Mutating a nanobody against a Pseudomonas NIPSNAP family protein

The target was a NIPSNAP family protein from Pseudomonas.

Target sequence, possibly a single domain: MITCHVKYIVDPFQLPAFEAYSRQWIGLVTRMGGQHHGYFLPAEGANNIAYCLFSFPSLAAYEQYRRQAETDPECIAAVATATEQRFILSYERSFLKPLLG

Starting nanobody, numbered sequentially: QVQLVESGGGLVQVGGSLRLSCVVSGSFIDGSEFGWYRQAPGKRREMVADIKSNGATNYAGSVKGRFTISRDNAKKTSYLQMNNVKPEDTGVYYCRLDMLLTYWGQGTQVTVSS

Predicted starting complex, target first:
């Protein structure tokens, strides 16, 4: 089991757009075999940092998901919206070993 | 629309040098990773080198010390400097951009001749 952690720097004036994007990706990752643990949006403190976490059985399964997403019309459309509206300013992707209770 | 265009491929003599370029058109978000892959006839596409957004690099053992990957974010470009080329380096070289999605270029042919 491998967990993908993404830290986003978002445009704080476009948080509703980032939330809509996030809701799409919970469904998309799940449909492509991932277990999504959710998005964590700005609440108090910094107004421009968000996180998400999702897991796959292996890095190989994660890479298969990435290949599927390359040609998936819903993934393409979601990313096109994000790149056109520019609500994601930067991100950092890390792969973590889950240690759960 | 994100597109990748490779250039700089061609014929090179054994022991020679060649520099490949990959230019990104469209959106480019900080956090992206470039990779160079190659495919020889009858073989699977294999990783050659990658470079993270922070500049950290990784190389396949077969090219370590001979090839250098670099990036210029202002130009949305990655480079692969190929030095001391060998016949085994012959193949189609593909640029990969790992961003919100993964994007691939069309490839550029490198042929190493003796």
């Amino acid at each position: 089991m491998i967990t993908c952690h993404v830290k986003y720097i978002v445009d704080p004036f476009q948080l509703p757009a980032f939330e809509a994007y996030s809701r799409q990706w919970i469904g998309l990752v799940t449909r492509m075999g991932g277990q999504h643990h959710g998005y964590f949006l700005p609440a108090e403190g910094a107004n421009n940092i968000a996180y998400c976490l999702f897991s796959f059985p292996s890095l190989a399964a994660y890479e298969q998901y990435r290949r599927q997403a390359e040609t998936d019309p819903e993934c393409i459309a979601a990313v096109a919206t994000a790149t056109e509206q520019r609500f994601i300013l930067s991100y950092e992707r890390s792969f973590l070993k889950p240690l759960l209770g | 629309q994100v597109q990748l265009v490779e250039s700089g491929g061609g014929l090179v003599q054994v022991g020679g040098s060649l520099r490949l370029s990959c230019v990104v058109s469209g959106s480019f978000i900080d956090g992206s990773e470039f990779g160079w892959y190659r495919q020889a006839p009858g073989k699977r596409r294999e990783m050659v080198a990658d470079i993270k957004s922070n500049g950290a690099t990784n190389y396949a053992g077969s090219v370590k010390g001979r090839f250098t990957i670099s990036r210029d974010n202002a130009k949305k470009t990655s480079y692969l400097q190929m030095n001391n080329v060998k016949p085994e380096d012959t193949g189609v070289y593909y640029c990969r951009l790992d961003m919100l999605l993964t994007y691939w270029g069309q490839g550029t042919q490198v042929t190493v001749s003796s």

All structures and binding outcomes described here were computed predictions, not measurements.

Step 1, p.Ser27Ala + p.Gly31Leu in CDR1, was predicted to impair binding severely. In the parent, the best design so far, Ser27 had hydrogen-bonded to the backbone of target Thr83, and Gly31 had grazed target Tyr91. The variant could not be placed reliably. Losing the hydroxyl or crowding the glycine site could have been responsible.

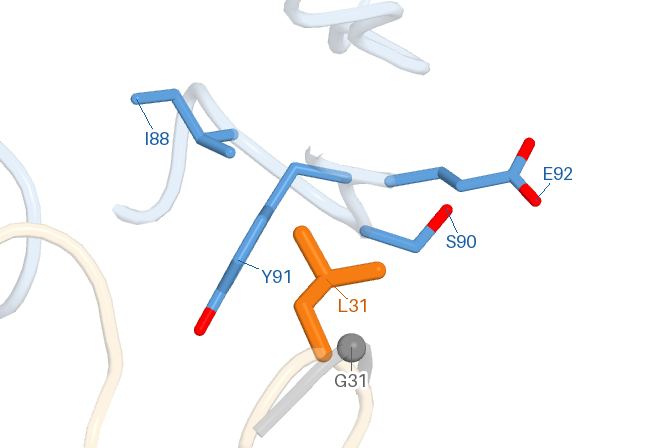
Close-up of p.Gly31Leu overlaid on the parent's pose, with the old residue gray, the new orange, and target Ile88, Ser90, Tyr91 and Glu92 blue. In every panel, a dashed line is a polar contact in that particular model; the text counts only contacts that most of the models share.

Step 2, p.Ile29Thr + p.Ser32Asn in CDR1, was also predicted to impair binding greatly. Thr29 kept isoleucine's contact with target Tyr91 and added Ile88, while position 32 still only brushed Tyr91. The contacts did not explain the decline, though threonine offers an aromatic ring less hydrophobic surface.

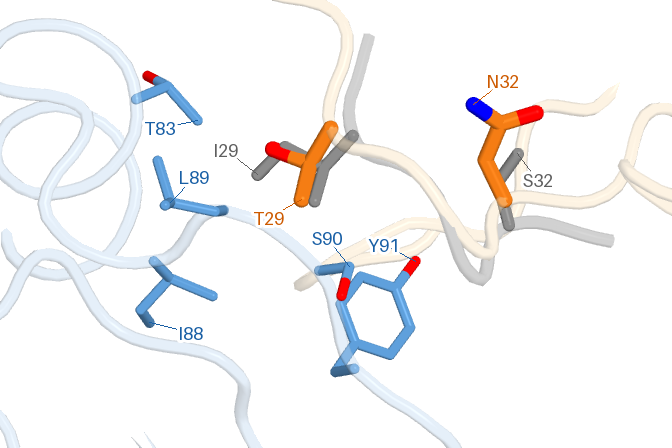
The mutations p.Ile29Thr + p.Ser32Asn near target Ile88, Ser90 and Tyr91.

In step 3, p.Arg96Lys in CDR3 left predicted binding essentially unchanged. Arginine had formed a salt bridge with target Glu63, whereas lysine made no lasting contact, so that bridge seemed dispensable. The parent was retained.

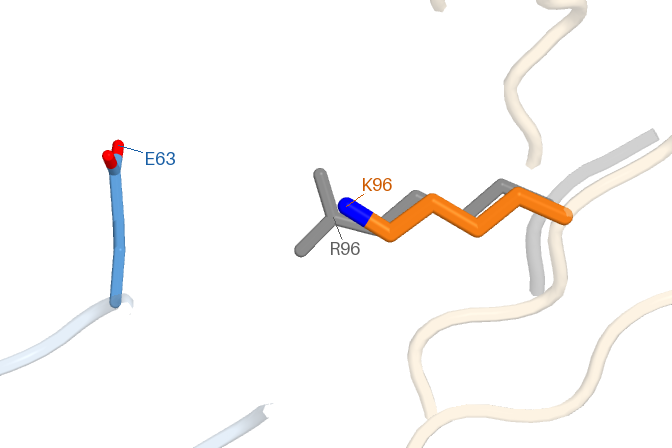
The mutation p.Arg96Lys beside target Glu63.

Step 4, p.Asp30Asn + p.Thr102Asn, made little difference to predicted binding and was not kept. In CDR1, Asn30 still lay against target Ser90 and paired backbone to backbone with Tyr91, a bond that needs no side-chain charge. In CDR3, Asn102 added a hydrogen bond to threonine's contact with target Glu70, without evident benefit.

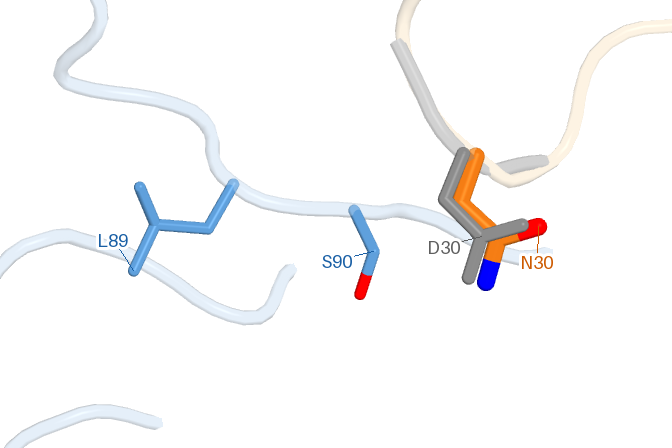
The mutation p.Asp30Asn near target Leu89 and Ser90.

Step 5, p.Leu101Gln, was predicted to impair binding sharply. This CDR3 leucine had nestled among Ala69, Cys75, Ile76 and Val79 on the target's helices, and without it no dependable pose emerged. A polar amide probably could not replace hydrocarbon in so nonpolar a patch.

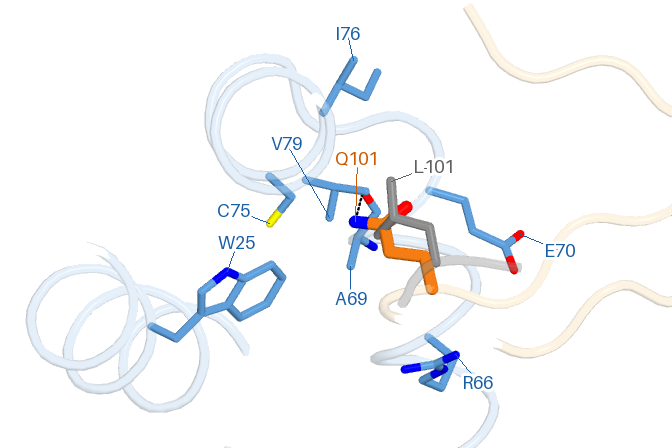
The mutation p.Leu101Gln among target Ala69, Cys75, Ile76 and Val79.

Step 6, p.Asp98Glu + p.Thr102Tyr in CDR3, was predicted to improve binding and became the parent. The longer Glu98 preserved aspartate's salt bridges with target Arg66 and Arg93 and its backbone bond to Tyr91, while adding packing against Arg66 and another hydrogen bond to Tyr91. Threonine had touched only target Glu70, but Tyr102 lay along Glu63, Arg66 and Glu70 and hydrogen-bonded to Glu63.

Greater reach at either site may have outweighed the loss of binder Arg96's salt bridge and binder Met99's contacts with target Arg66 and Tyr91.

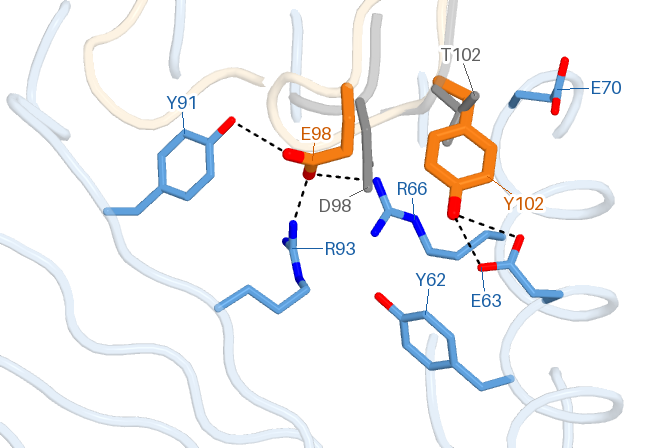
The mutations p.Asp98Glu + p.Thr102Tyr with target Glu63, Arg66, Glu70, Tyr91 and Arg93.

A large impairment of binding was predicted for step 7, p.Met99Phe in CDR3. Methionine had only skimmed target Thr83 and Tyr91, whereas phenylalanine pressed against Ile88 and Tyr91. Meanwhile, binder Ser27 lost its hydrogen bond, Ile29 moved from target Tyr91 to Thr83, and Asp30 stopped packing against target Ser90. The rigid ring apparently displaced CDR1.

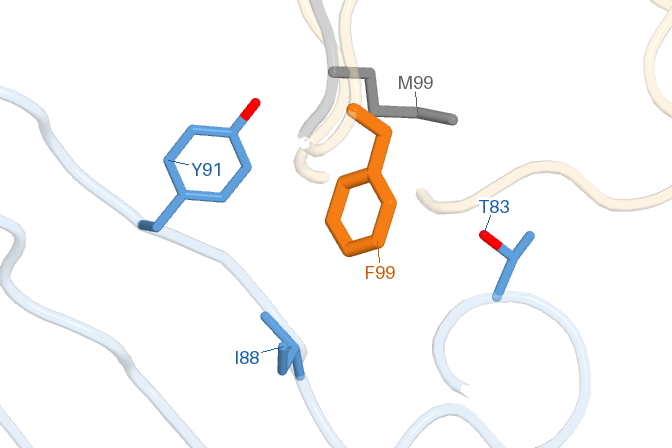
The mutation p.Met99Phe near target Thr83, Ile88 and Tyr91.

Step 8, p.Ser27Gln + p.Ile29Val in CDR1, was predicted to impair binding markedly. Gln27 touched target Thr83 and Arg86 but lacked serine's hydrogen bond, and the shorter Val29 touched Ser90 as well as Tyr91. Binder Glu98 lost its salt bridge to target Arg66 and a hydrogen bond to Tyr91, suggesting that the disturbance spread to CDR3.

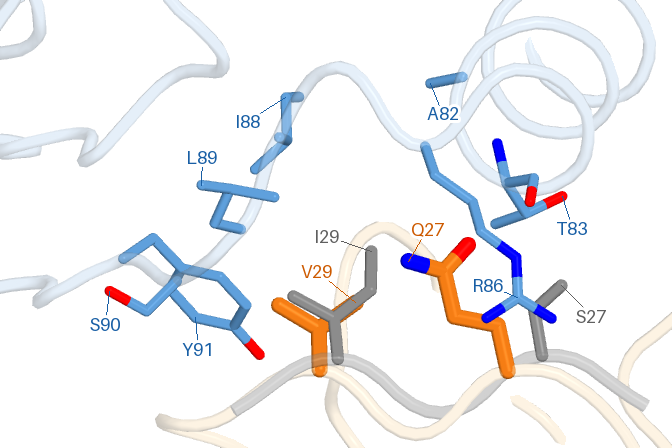
The mutations p.Ser27Gln + p.Ile29Val near target Thr83, Arg86, Ser90 and Tyr91.

With step 9, p.Asn54Arg + p.Met99Gln, binding was predicted to improve, and both mutations were carried forward. Position 54 in CDR2 made no persistent contact before or after, and Gln99, like methionine, stayed at the fringe, grazing target Val79 and Tyr91. Binder Glu98 gained packing against target Tyr91 while binder Ser27 lost its hydrogen bond. These shifts did not clearly explain the gain or assign it to either mutation.

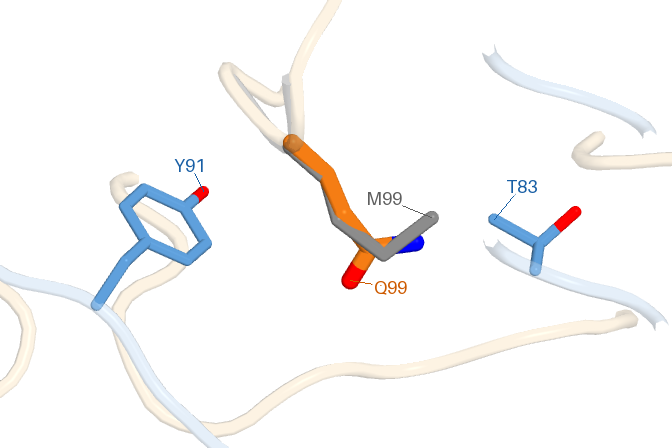
The mutation p.Met99Gln near target Thr83 and Tyr91.

Step 10, p.Ile29Thr + p.Tyr102Phe, was predicted to impair binding heavily. No trustworthy pose was found. Phenylalanine lacked the hydroxyl that could bond to target Glu63, but Thr29 had also featured in the decline at step 2, so the hydroxyl's value remained uncertain.

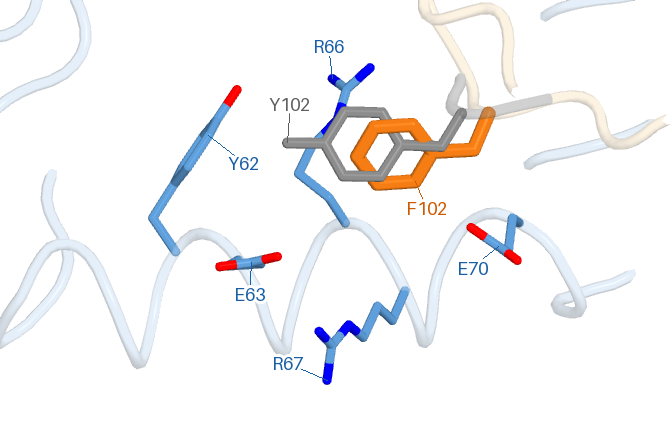
The mutation p.Tyr102Phe near target Glu63, Arg66 and Glu70.

Predicted binding was greatly impaired in step 11, p.Glu98Asp + p.Tyr102Thr, which reversed step 6. Asp98 kept the salt bridges but lost its packing against target Arg66 and Tyr91 and a hydrogen bond to Tyr91, while Thr102 reached only target Glu70. This supported the longer pair without separating their contributions.

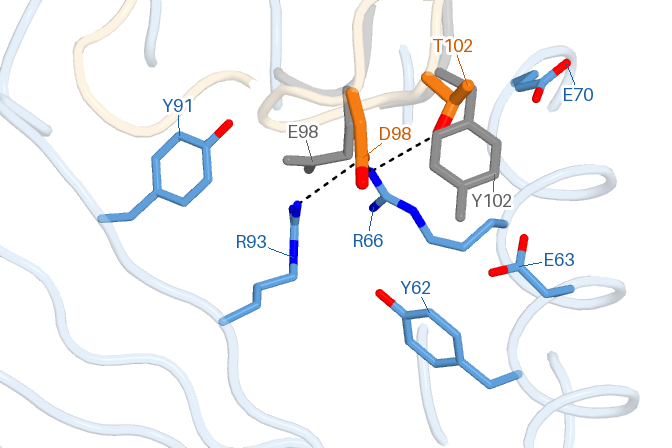
The mutations p.Glu98Asp + p.Tyr102Thr with target Glu63, Arg66, Glu70, Tyr91 and Arg93.

Step 12, p.Leu100Asp + p.Tyr102Asn in CDR3, was predicted to impair binding severely. Leu100 had packed against target Val79, Ile88 and Tyr91, with its backbone bonded to Arg66. The variant had no reliable pose, plausibly because a charge entered that hydrophobic site while the broad ring at 102 disappeared.

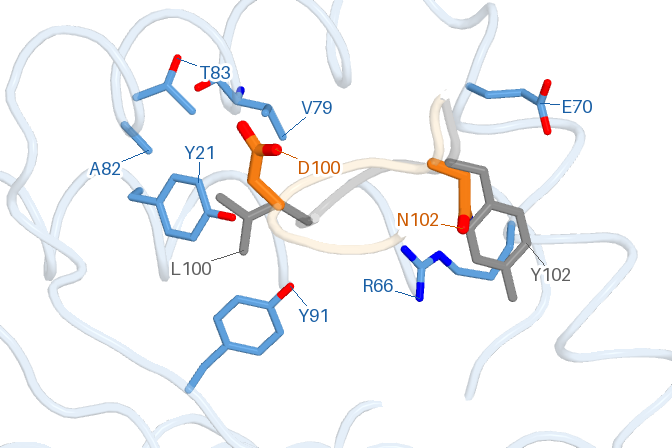
The mutations p.Leu100Asp + p.Tyr102Asn overlaid on the parent's pose, near target Arg66, Glu70, Val79 and Tyr91.

In step 13, p.Ser32Asn was predicted to improve binding, giving a new parent. Like serine, this CDR1 asparagine only brushed target Tyr91, so the contacts offered no explanation. The result pointed to Thr29 as the likelier problem in step 2, although the parent had changed since then.

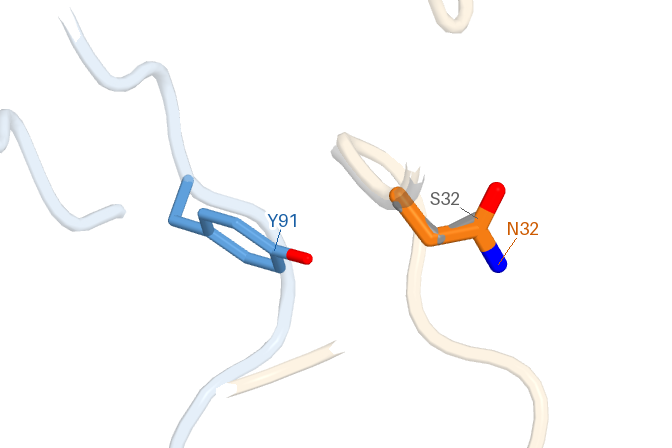
The mutation p.Ser32Asn beside target Tyr91.

Step 14, p.Ser27Thr + p.Asn32Ala, was predicted to impair binding substantially. Thr27 largely withdrew from target Thr83, and Ala32 remained peripheral. CDR1 seemed to shift: binder Phe28 settled onto target Ile88, Leu89 and Ser90, while binder Ile29 lost its packing and Asp30 its backbone pairing with target Tyr91. Either mutation might have reshaped the loop.

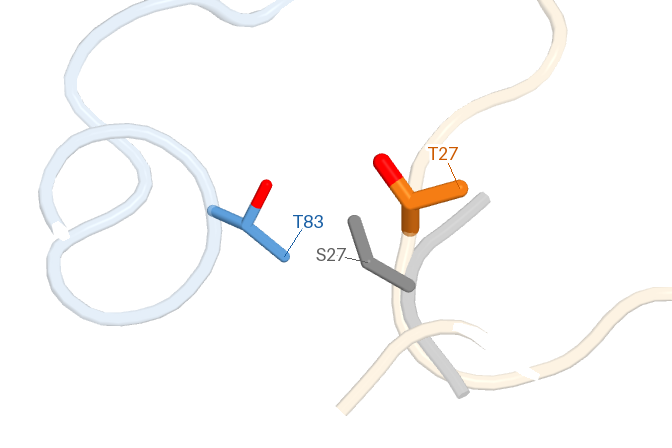
The mutation p.Ser27Thr beside target Thr83.

For step 15, p.Leu100Ala + p.Leu101Tyr, the prediction was strongly impaired binding. No convincing pose remained. Alanine may have left a gap against target Val79, Ile88 and Tyr91, and tyrosine may have been too large for the helical patch that Leu101 had filled.

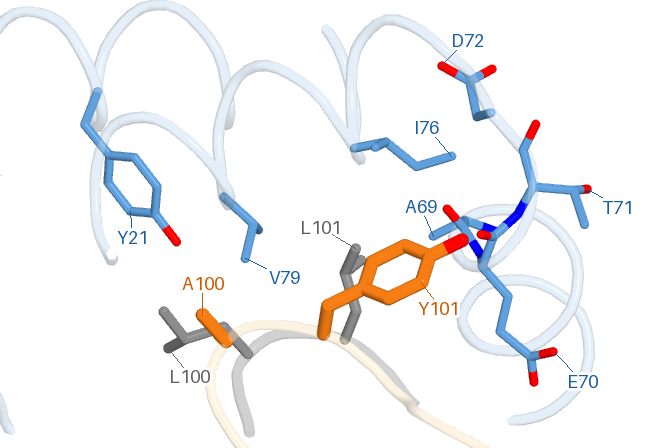
The mutations p.Leu100Ala + p.Leu101Tyr overlaid on the parent's pose, near target Tyr21, Ala69, Ile76 and Val79.

Step 16, p.Glu98Ala + p.Leu100Trp, was predicted to impair binding drastically. Alanine could not form salt bridges with target Arg66 and Arg93, and tryptophan probably overfilled the leucine's site. With the pose uncertain, neither effect could be singled out.

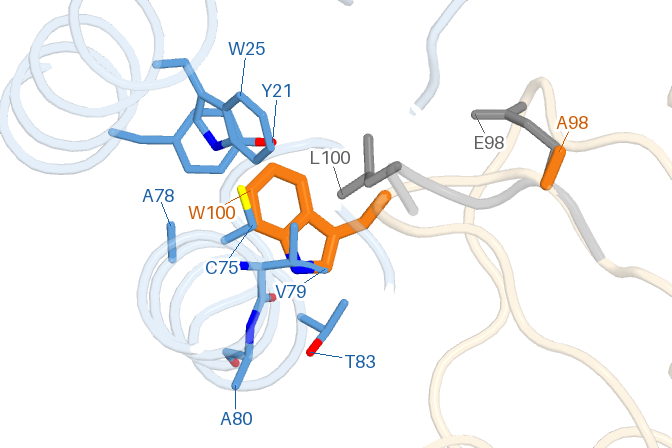
The mutations p.Glu98Ala + p.Leu100Trp overlaid on the parent's pose, near target Tyr21, Trp25, Val79 and Thr83.

Binding was predicted to be far poorer after step 17, p.Ile29Trp + p.Gly31Arg. Both original CDR1 residues had lain by target Tyr91, the glycine only lightly. The variant could not be positioned with confidence, perhaps because added bulk kept the loop from the target's strand.

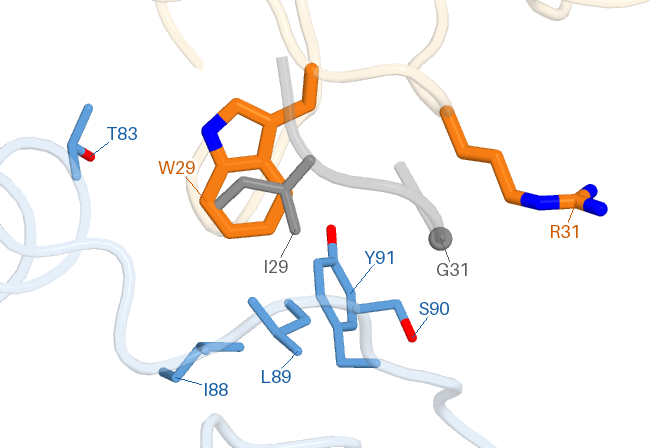
The mutations p.Ile29Trp + p.Gly31Arg near target Ile88, Ser90 and Tyr91.

Step 18, p.Gly31Glu + p.Leu100Lys, was predicted to impair binding greatly. Again there was no dependable pose. Lysine brought a charge to the hydrophobic site at target Val79, Ile88 and Tyr91, while glutamate may have crowded or stiffened CDR1.

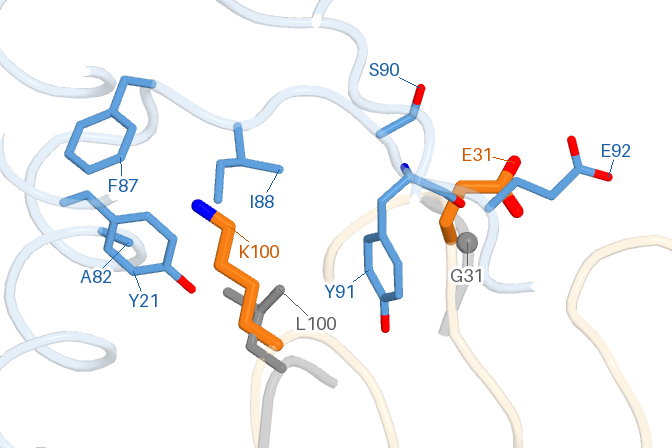
The mutations p.Gly31Glu + p.Leu100Lys overlaid on the parent's pose, near target Tyr21, Ile88, Tyr91 and Glu92.

The best design came from step 13 and carried p.Ser32Asn + p.Asn54Arg + p.Asp98Glu + p.Met99Gln + p.Thr102Tyr. It was predicted to bind far better than the starting nanobody, with a confidently modelled interface.

Final sequence: QVQLVESGGGLVQVGGSLRLSCVVSGSFIDGNEFGWYRQAPGKRREMVADIKSRGATNYAGSVKGRFTISRDNAKKTSYLQMNNVKPEDTGVYYCRLEQLLYYWGQGTQVTVSS

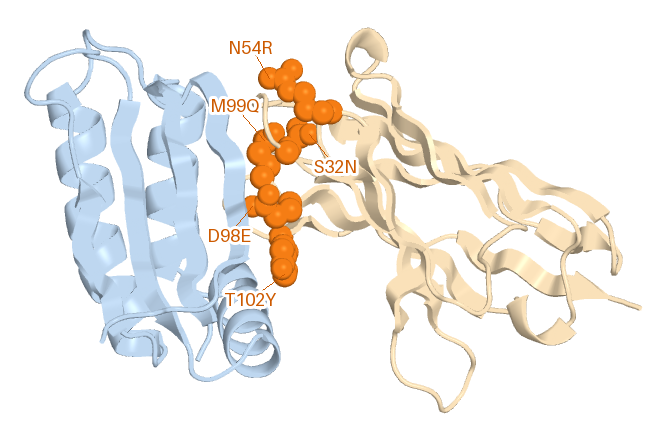
The whole final complex, with the target pale blue, the binder pale orange, and side chains that differ from the start as orange spheres.

The predictions favored an interface carried mainly by CDR3. At binder positions 100 and 101, they favored medium-sized hydrophobic side chains: Leu100 against target Val79, Ile88 and Tyr91, and Leu101 against target Ala69, Cys75, Ile76 and Val79. Around them, they favored a long acid at 98 to reach target Arg66 and Arg93, together with tyrosine at 102 along target Glu63, Arg66 and Glu70. The binder's framework residue Trp104 also hydrogen-bonded to target Glu70, but was never varied.

In CDR1, the predictions favored Ser27 against target Thr83, Ile29 against target Tyr91, backbone pairing from position 30, glycine at 31 and asparagine at 32. They disfavored a polar residue at 101 and phenylalanine at 99, even though that ring added contacts. Variants that put charge or a very different size at 100, or replaced Ser27, Ile29 or Gly31, also fared poorly, but each carried a second mutation, so those warnings were less certain.